# Designing a nanobody against competence protein ComFB

Target, ComFB from Gammaproteobacteria: MISISNFYENLVIDQIGRTCEARQLNLDYDATQDIACLALNQLPPRYIRHTIDTIFYIPDEERASIDNAVADAVSNAIDKVTDNPR

Starting nanobody, numbered sequentially along the chain: QVQLVEYGGGSVQAGGYLRLSCVASGSNFWAYTIGWYRQAPGKERELVASILPNGITSYADSVKGRFTISRDNAKNTVYLQMNSLKPEDTAVYYCAATRYTEPPPSYWGQGTQVTVSS

None of these binders has been made or tested, so every structure and binding effect is a prediction.

## Trial 1

Q: In the binder, W30 of CDR1 rests against target I13, I16, G17, Y29 and T32, while L52 of CDR2 touches target N10. Suppose we swap in W30→Y/L52→R. Would that be a predicted upgrade for binding?

A: No, a downgrade, so the starting design stays. Y30 keeps most of the patch but misses target Y29, and R52 still touches N10. A more polar ring or the added charge could be responsible.

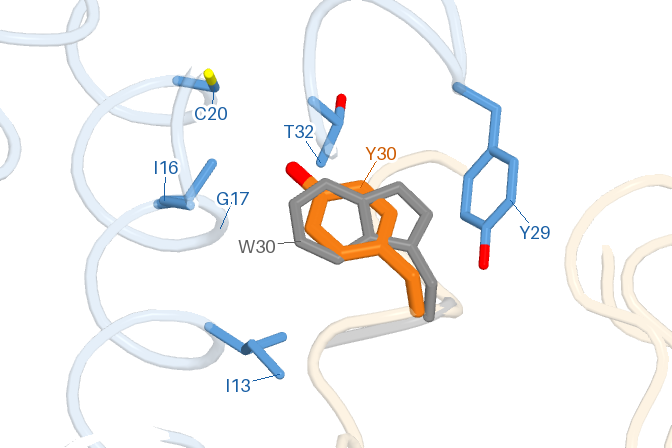
W30→Y beside target I13, I16, G17, Y29 and T32, with the old side chain gray, the new one orange and target residues blue. Throughout, dashed lines are the polar contacts of just the one model drawn; the text goes by what most predictions agree on, which may be fewer bonds.

## Trial 2

Q: Binder N54 (CDR2) hydrogen-bonds to target E9 and N10, and binder T101 (CDR3) to target R18. Would N54→H/T101→Y hurt the modelled grip?

A: Yes, it is predicted to weaken binding greatly. The variant has no reliable placement on the target. Bulky rings may not fit where small polar groups made hydrogen bonds.

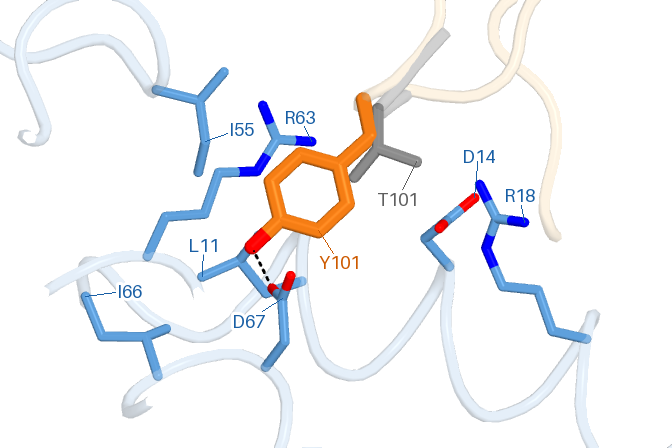
T101→Y near target D14, R18 and R63.

## Trial 3

Q: Binder Y32 (CDR1) hydrogen-bonds to target E21, N54 to target E9 and N10, and T101 to target R18. Might Y32→I/N54→E/T101→N be expected to bind more poorly?

A: Yes, far poorer binding is expected, with no clear binding position. Isoleucine lacks a hydrogen-bonding side chain, and E54 would put negative charge beside target E9, though neither effect is isolated.

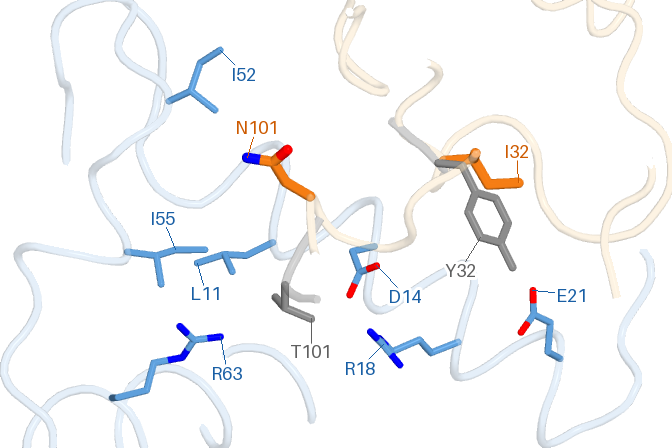
T101→N and Y32→I, laid onto the earlier design's pose, near target R18 and E21.

## Trial 4

Q: Binder N28 (CDR1) touches target G17, W30 covers the patch around target I13, and P103 (CDR3) has no lasting contact. Does N28→S/W30→F/P103→R make a better binder in the prediction?

A: Yes, it does, and all three mutations carry forward. S28 hydrogen-bonds to target E21 and the G17 backbone. F30 keeps the patch except Y29, while R103 forms a salt bridge with target D53 and lies against F56.

Elsewhere, binder S27 bonds to target E21 and binder R99 pairs with target D14, which binder Y100 stops touching. The added polar contacts plausibly help, but no single mutation can take the credit.

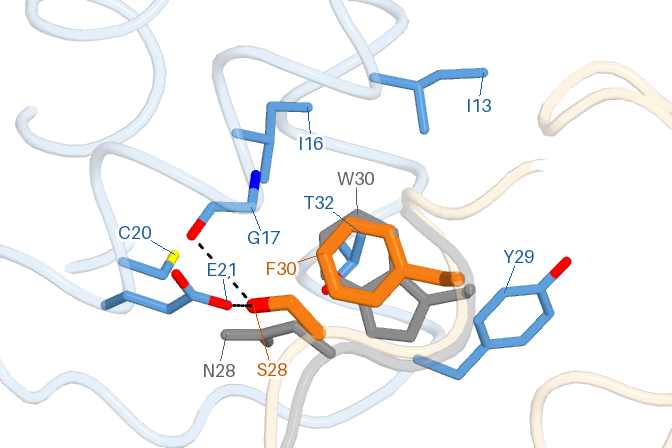
W30→F and N28→S beside target I13, I16, G17 and E21.

## Trial 5

Q: Binder F30 and its neighbour A31 both touch target I13, and N54 bonds to target E9 and N10. Does F30→D/A31→K/N54→P compromise predicted binding relative to the best design so far?

A: Yes, severely, and the model finds no convincing complex. Charges probably suit the greasy I13 patch poorly, and proline lacks asparagine's hydrogen-bond donors.

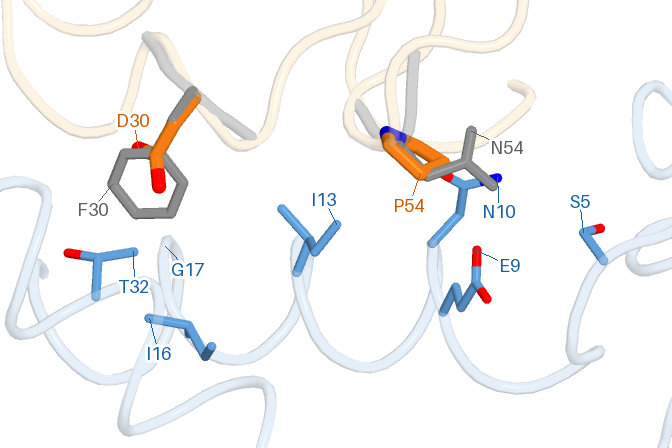
N54→P and F30→D, laid onto the earlier design's pose, near target E9, N10, I13 and I16.

## Trial 6

Q: Binder A31 sits against target I13, and L52 against target N10. Is A31→P/L52→G predicted to bind more strongly than the best design so far?

A: No, far more weakly, and its placement is uncertain. Proline may distort CDR1, while glycine removes the side chain that met target N10.

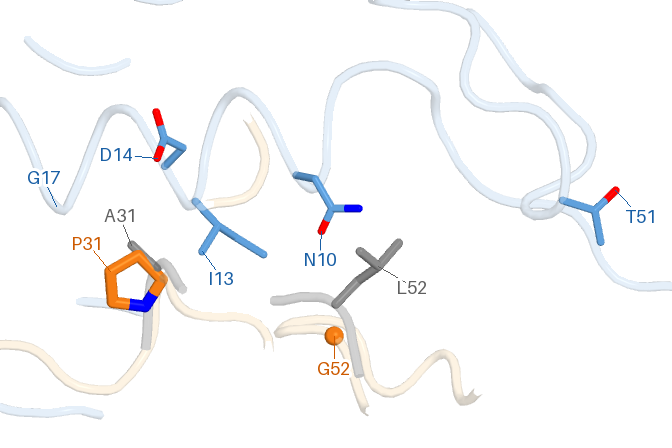
A31→P and L52→G near target N10, I13 and D14.

## Trial 7

Q: Binder A31 touches target I13, and R103 reaches target D53 and F56. Suppose we introduce A31→G/R103→N. Would the model call that an upgrade?

A: No, a large downgrade. G31 only grazes target I13 and D14, N103 makes no lasting contact, and binder S27 and S28 lose their bonds to target E21. Both replacements seem too short to reach their partners well.

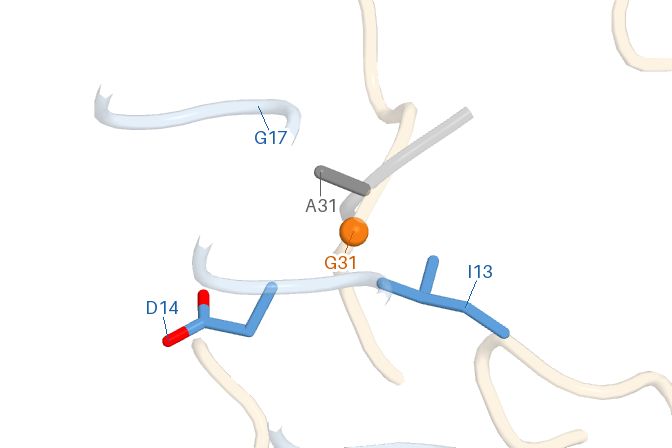
A31→G beside target I13, D14 and G17.

## Trial 8

Q: Binder F30 covers target I13, I16, G17 and T32, while L52 meets target N10. Would F30→T/L52→N hurt the predicted grip?

A: Yes, modelled binding weakens sharply, with no dependable arrangement of the complex. Both mutations trade hydrophobic bulk for smaller polar groups, which probably bury less of the target's surface.

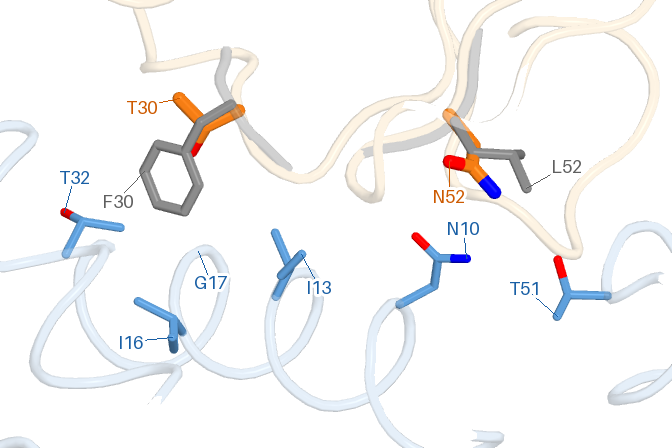
F30→T and L52→N, laid onto the earlier design's pose, near target N10, I13 and I16.

## Trial 9

Q: In CDR2, binder L52 touches target N10, and S58 just brushes target I52. Might L52→K/S58→V be expected to bind more poorly?

A: Yes, poorer binding is expected. K52 leaves N10 for a salt bridge with target D53 and a hydrogen bond to the H50 backbone, while V58 has no stable contact. The new polar bonds may not repay the lost packing and the cost of shedding water.

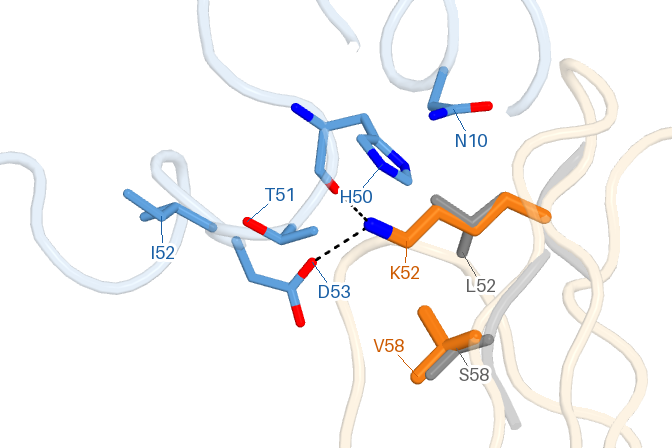
L52→K and S58→V near target N10, H50, I52 and D53.

## Trial 10

Q: Binder A31 touches target I13, while Y32 by now has no consistent partner. Does A31→S/Y32→F make a better binder, as modelled?

A: Yes, it does, and both mutations are kept. S31 stays against I13, and F32 grazes target E21. Binder Y100 regains target D14, and R103 bonds to the target I52 backbone, but the binder's S27 loses its bond to target E21 and its R99 the bridge to D14. This reshuffling does not clearly explain the gain.

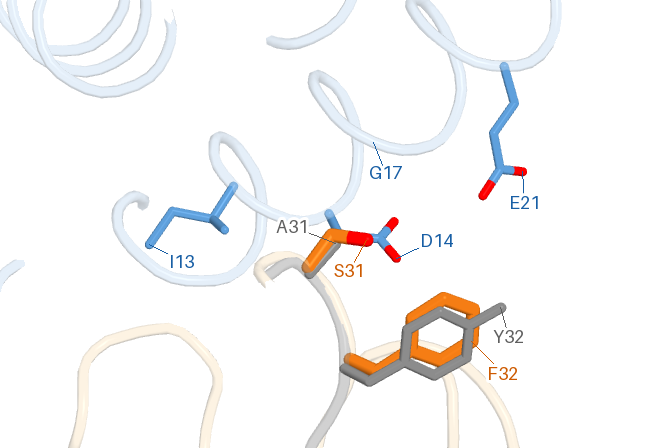
A31→S and Y32→F beside target I13, D14, G17 and E21.

## Trial 11

Q: In CDR3, binder Y100 lies against target N10, L11, D14, H50 and I55, and T101 bonds to target R18. Does Y100→F/T101→S compromise predicted binding?

A: Yes, badly. F100 keeps its neighbours except H50, and S101 lets go of R18. Binder I56 also loses target H50, and R103 its bonds to target I52 and D53. Tyrosine's hydroxyl or threonine's methyl may help hold the loop in place.

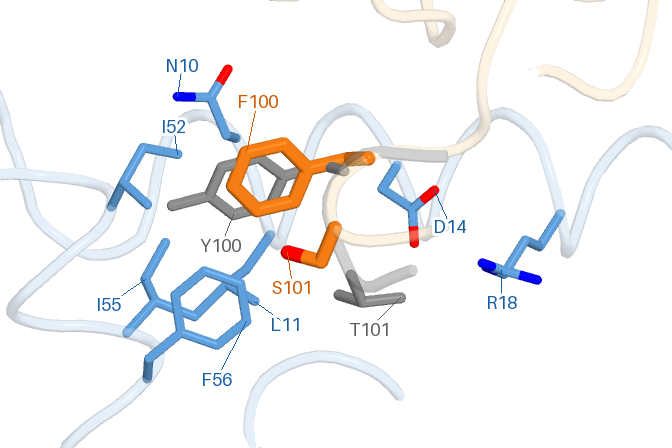
Y100→F and T101→S near target N10, L11, D14, R18 and I55.

## Trial 12

Q: Binder F30 fills the patch by target I13 and I16, and N54 bonds to target E9 and N10. Is F30→V/N54→H a stronger predicted binder than the best design so far?

A: No, a much weaker one, with no trustworthy binding position. Valine may be too small for the patch, and histidine may not reproduce asparagine's bonding geometry.

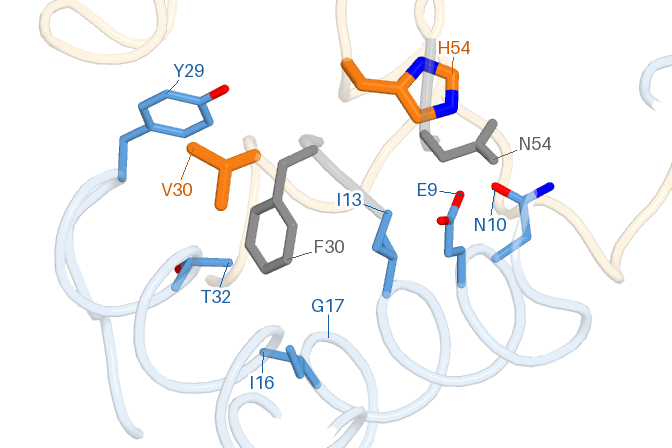
F30→V and N54→H near target E9, N10, I13 and I16.

## Trial 13

Q: Binder S28 hydrogen-bonds to target E21 and the G17 backbone, and S31 touches target I13. Suppose we restore the starting residues with S28→N/S31→A. Would that upgrade predicted binding?

A: No, it is a downgrade. N28 keeps the G17 bond but loses E21, while A31 still touches I13. The missing E21 bond is a plausible cause, though position 31 may contribute.

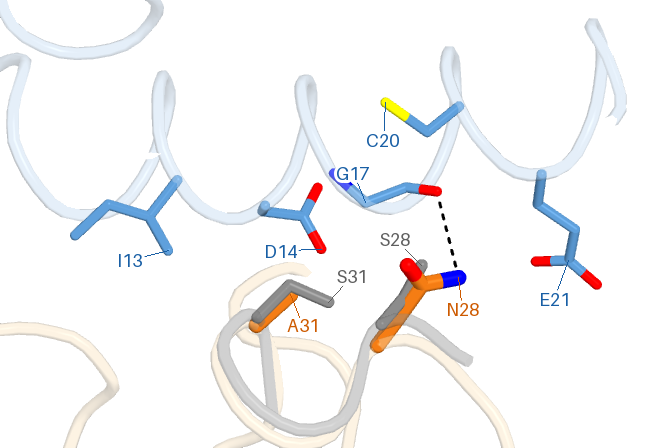
S28→N and S31→A beside target I13, G17 and E21.

## Trial 14

Q: In CDR3, binder E102 forms a salt bridge with target R18, and P104 has no lasting contact. Would E102→D/P104→E hurt the modelled grip?

A: No, it is predicted to improve it, and both mutations carry forward. D102 keeps the bridge, and E104 finds no regular partner. Binder S28 loses its bond to target G17, and R103 its bonds to target I52 and D53, so the contacts do not explain the improvement.

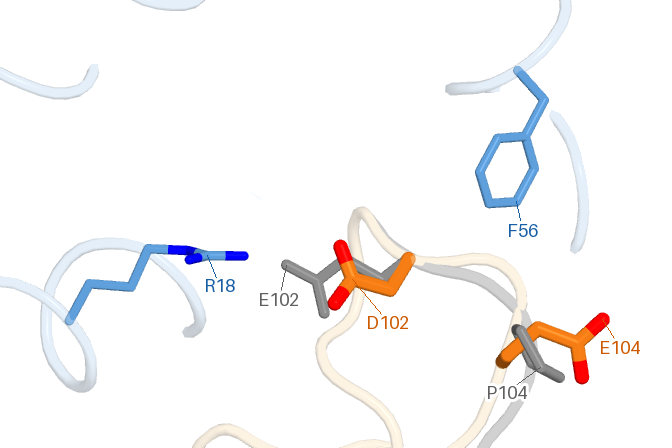
E102→D and P104→E near target R18 and F56.

## Trial 15

Q: Binder L52 now touches target N10 and I52, while Y100 covers target N10, L11, D14 and I55. Might L52→F/Y100→L be expected to bind more poorly?

A: Yes, much poorer binding is expected. F52 trades target N10 for I55, and L100 trades I55 for F56. Binder R103 loses target F56, although S28 regains its G17 bond. The shifting partners suggest that shape matters here beyond hydrophobicity.

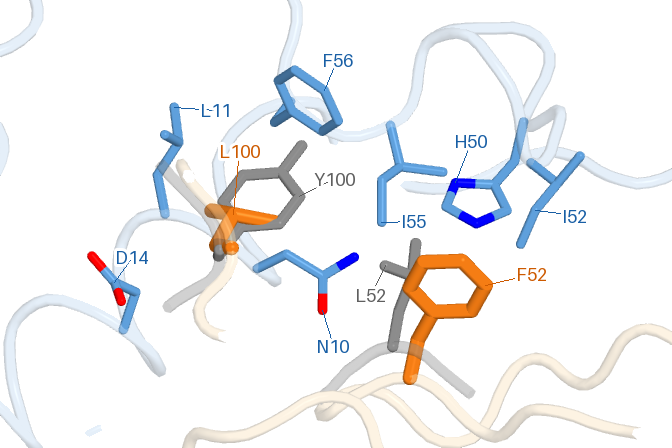
Y100→L and L52→F near target N10, L11, I52, I55 and F56.

## Trial 16

Q: Binder F30 covers target I13, I16, G17 and T32, and R103 leans on target F56. Does F30→H/R103→M make a better binder in the model?

A: No, a far worse one. H30 retains only T32, while M103 still touches F56. Binder L52 loses target I52, and S28 regains its G17 bond. Histidine is probably too polar for the patch, though losing arginine may also matter.

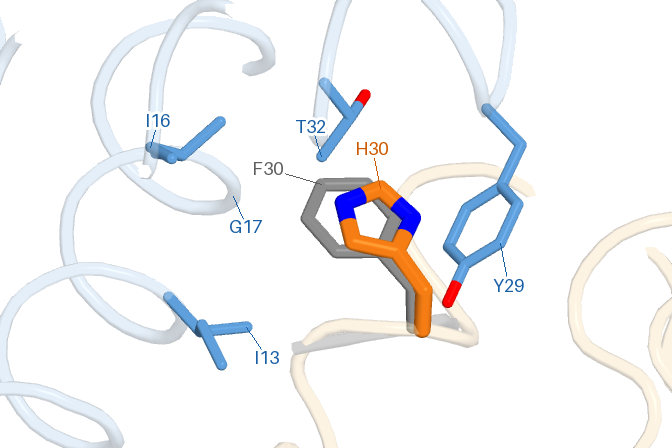
F30→H beside target I13, I16, G17 and T32.

## What this target wants from a binder

The best design overall comes from trial 14 and carries N28→S/W30→F/A31→S/Y32→F/E102→D/P103→R/P104→E. It is predicted to bind far better than the start, with a confidently modelled interface.

Final sequence: QVQLVEYGGGSVQAGGYLRLSCVASGSSFFSFTIGWYRQAPGKERELVASILPNGITSYADSVKGRFTISRDNAKNTVYLQMNSLKPEDTAVYYCAATRYTDREPSYWGQGTQVTVSS

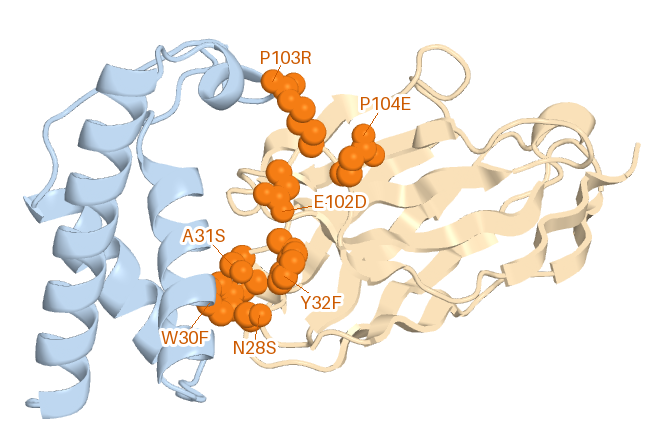
The whole final complex, with the target pale blue, the binder pale orange and side chains that differ from the start as orange spheres.

In CDR1, the predictions favor a hydrophobic aromatic ring at binder position 30, covering target I13, I16, G17 and T32. Small serines flank it, with S28 bonding to target E21 and S31 resting on I13.

In CDR2, they favor leucine at 52 against target N10 and I52, and asparagine at 54 bonding to target E9 and N10. Unchanged binder P53 adds packing on target I13.

In CDR3, they favor tyrosine at 100 across target N10, L11, D14 and I55. Target R18 pairs with threonine at binder position 101 and an acid at 102. Binder R99, never varied, bridges to target E21, and the long R103 side chain reaches target F56.

Every trial changes several residues, so these preferences are inferences. The predictions argue against small or polar replacements at binder position 30, glycine or proline at 31, and replacing L52, N54, Y100, T101 or R103 with the alternatives tried.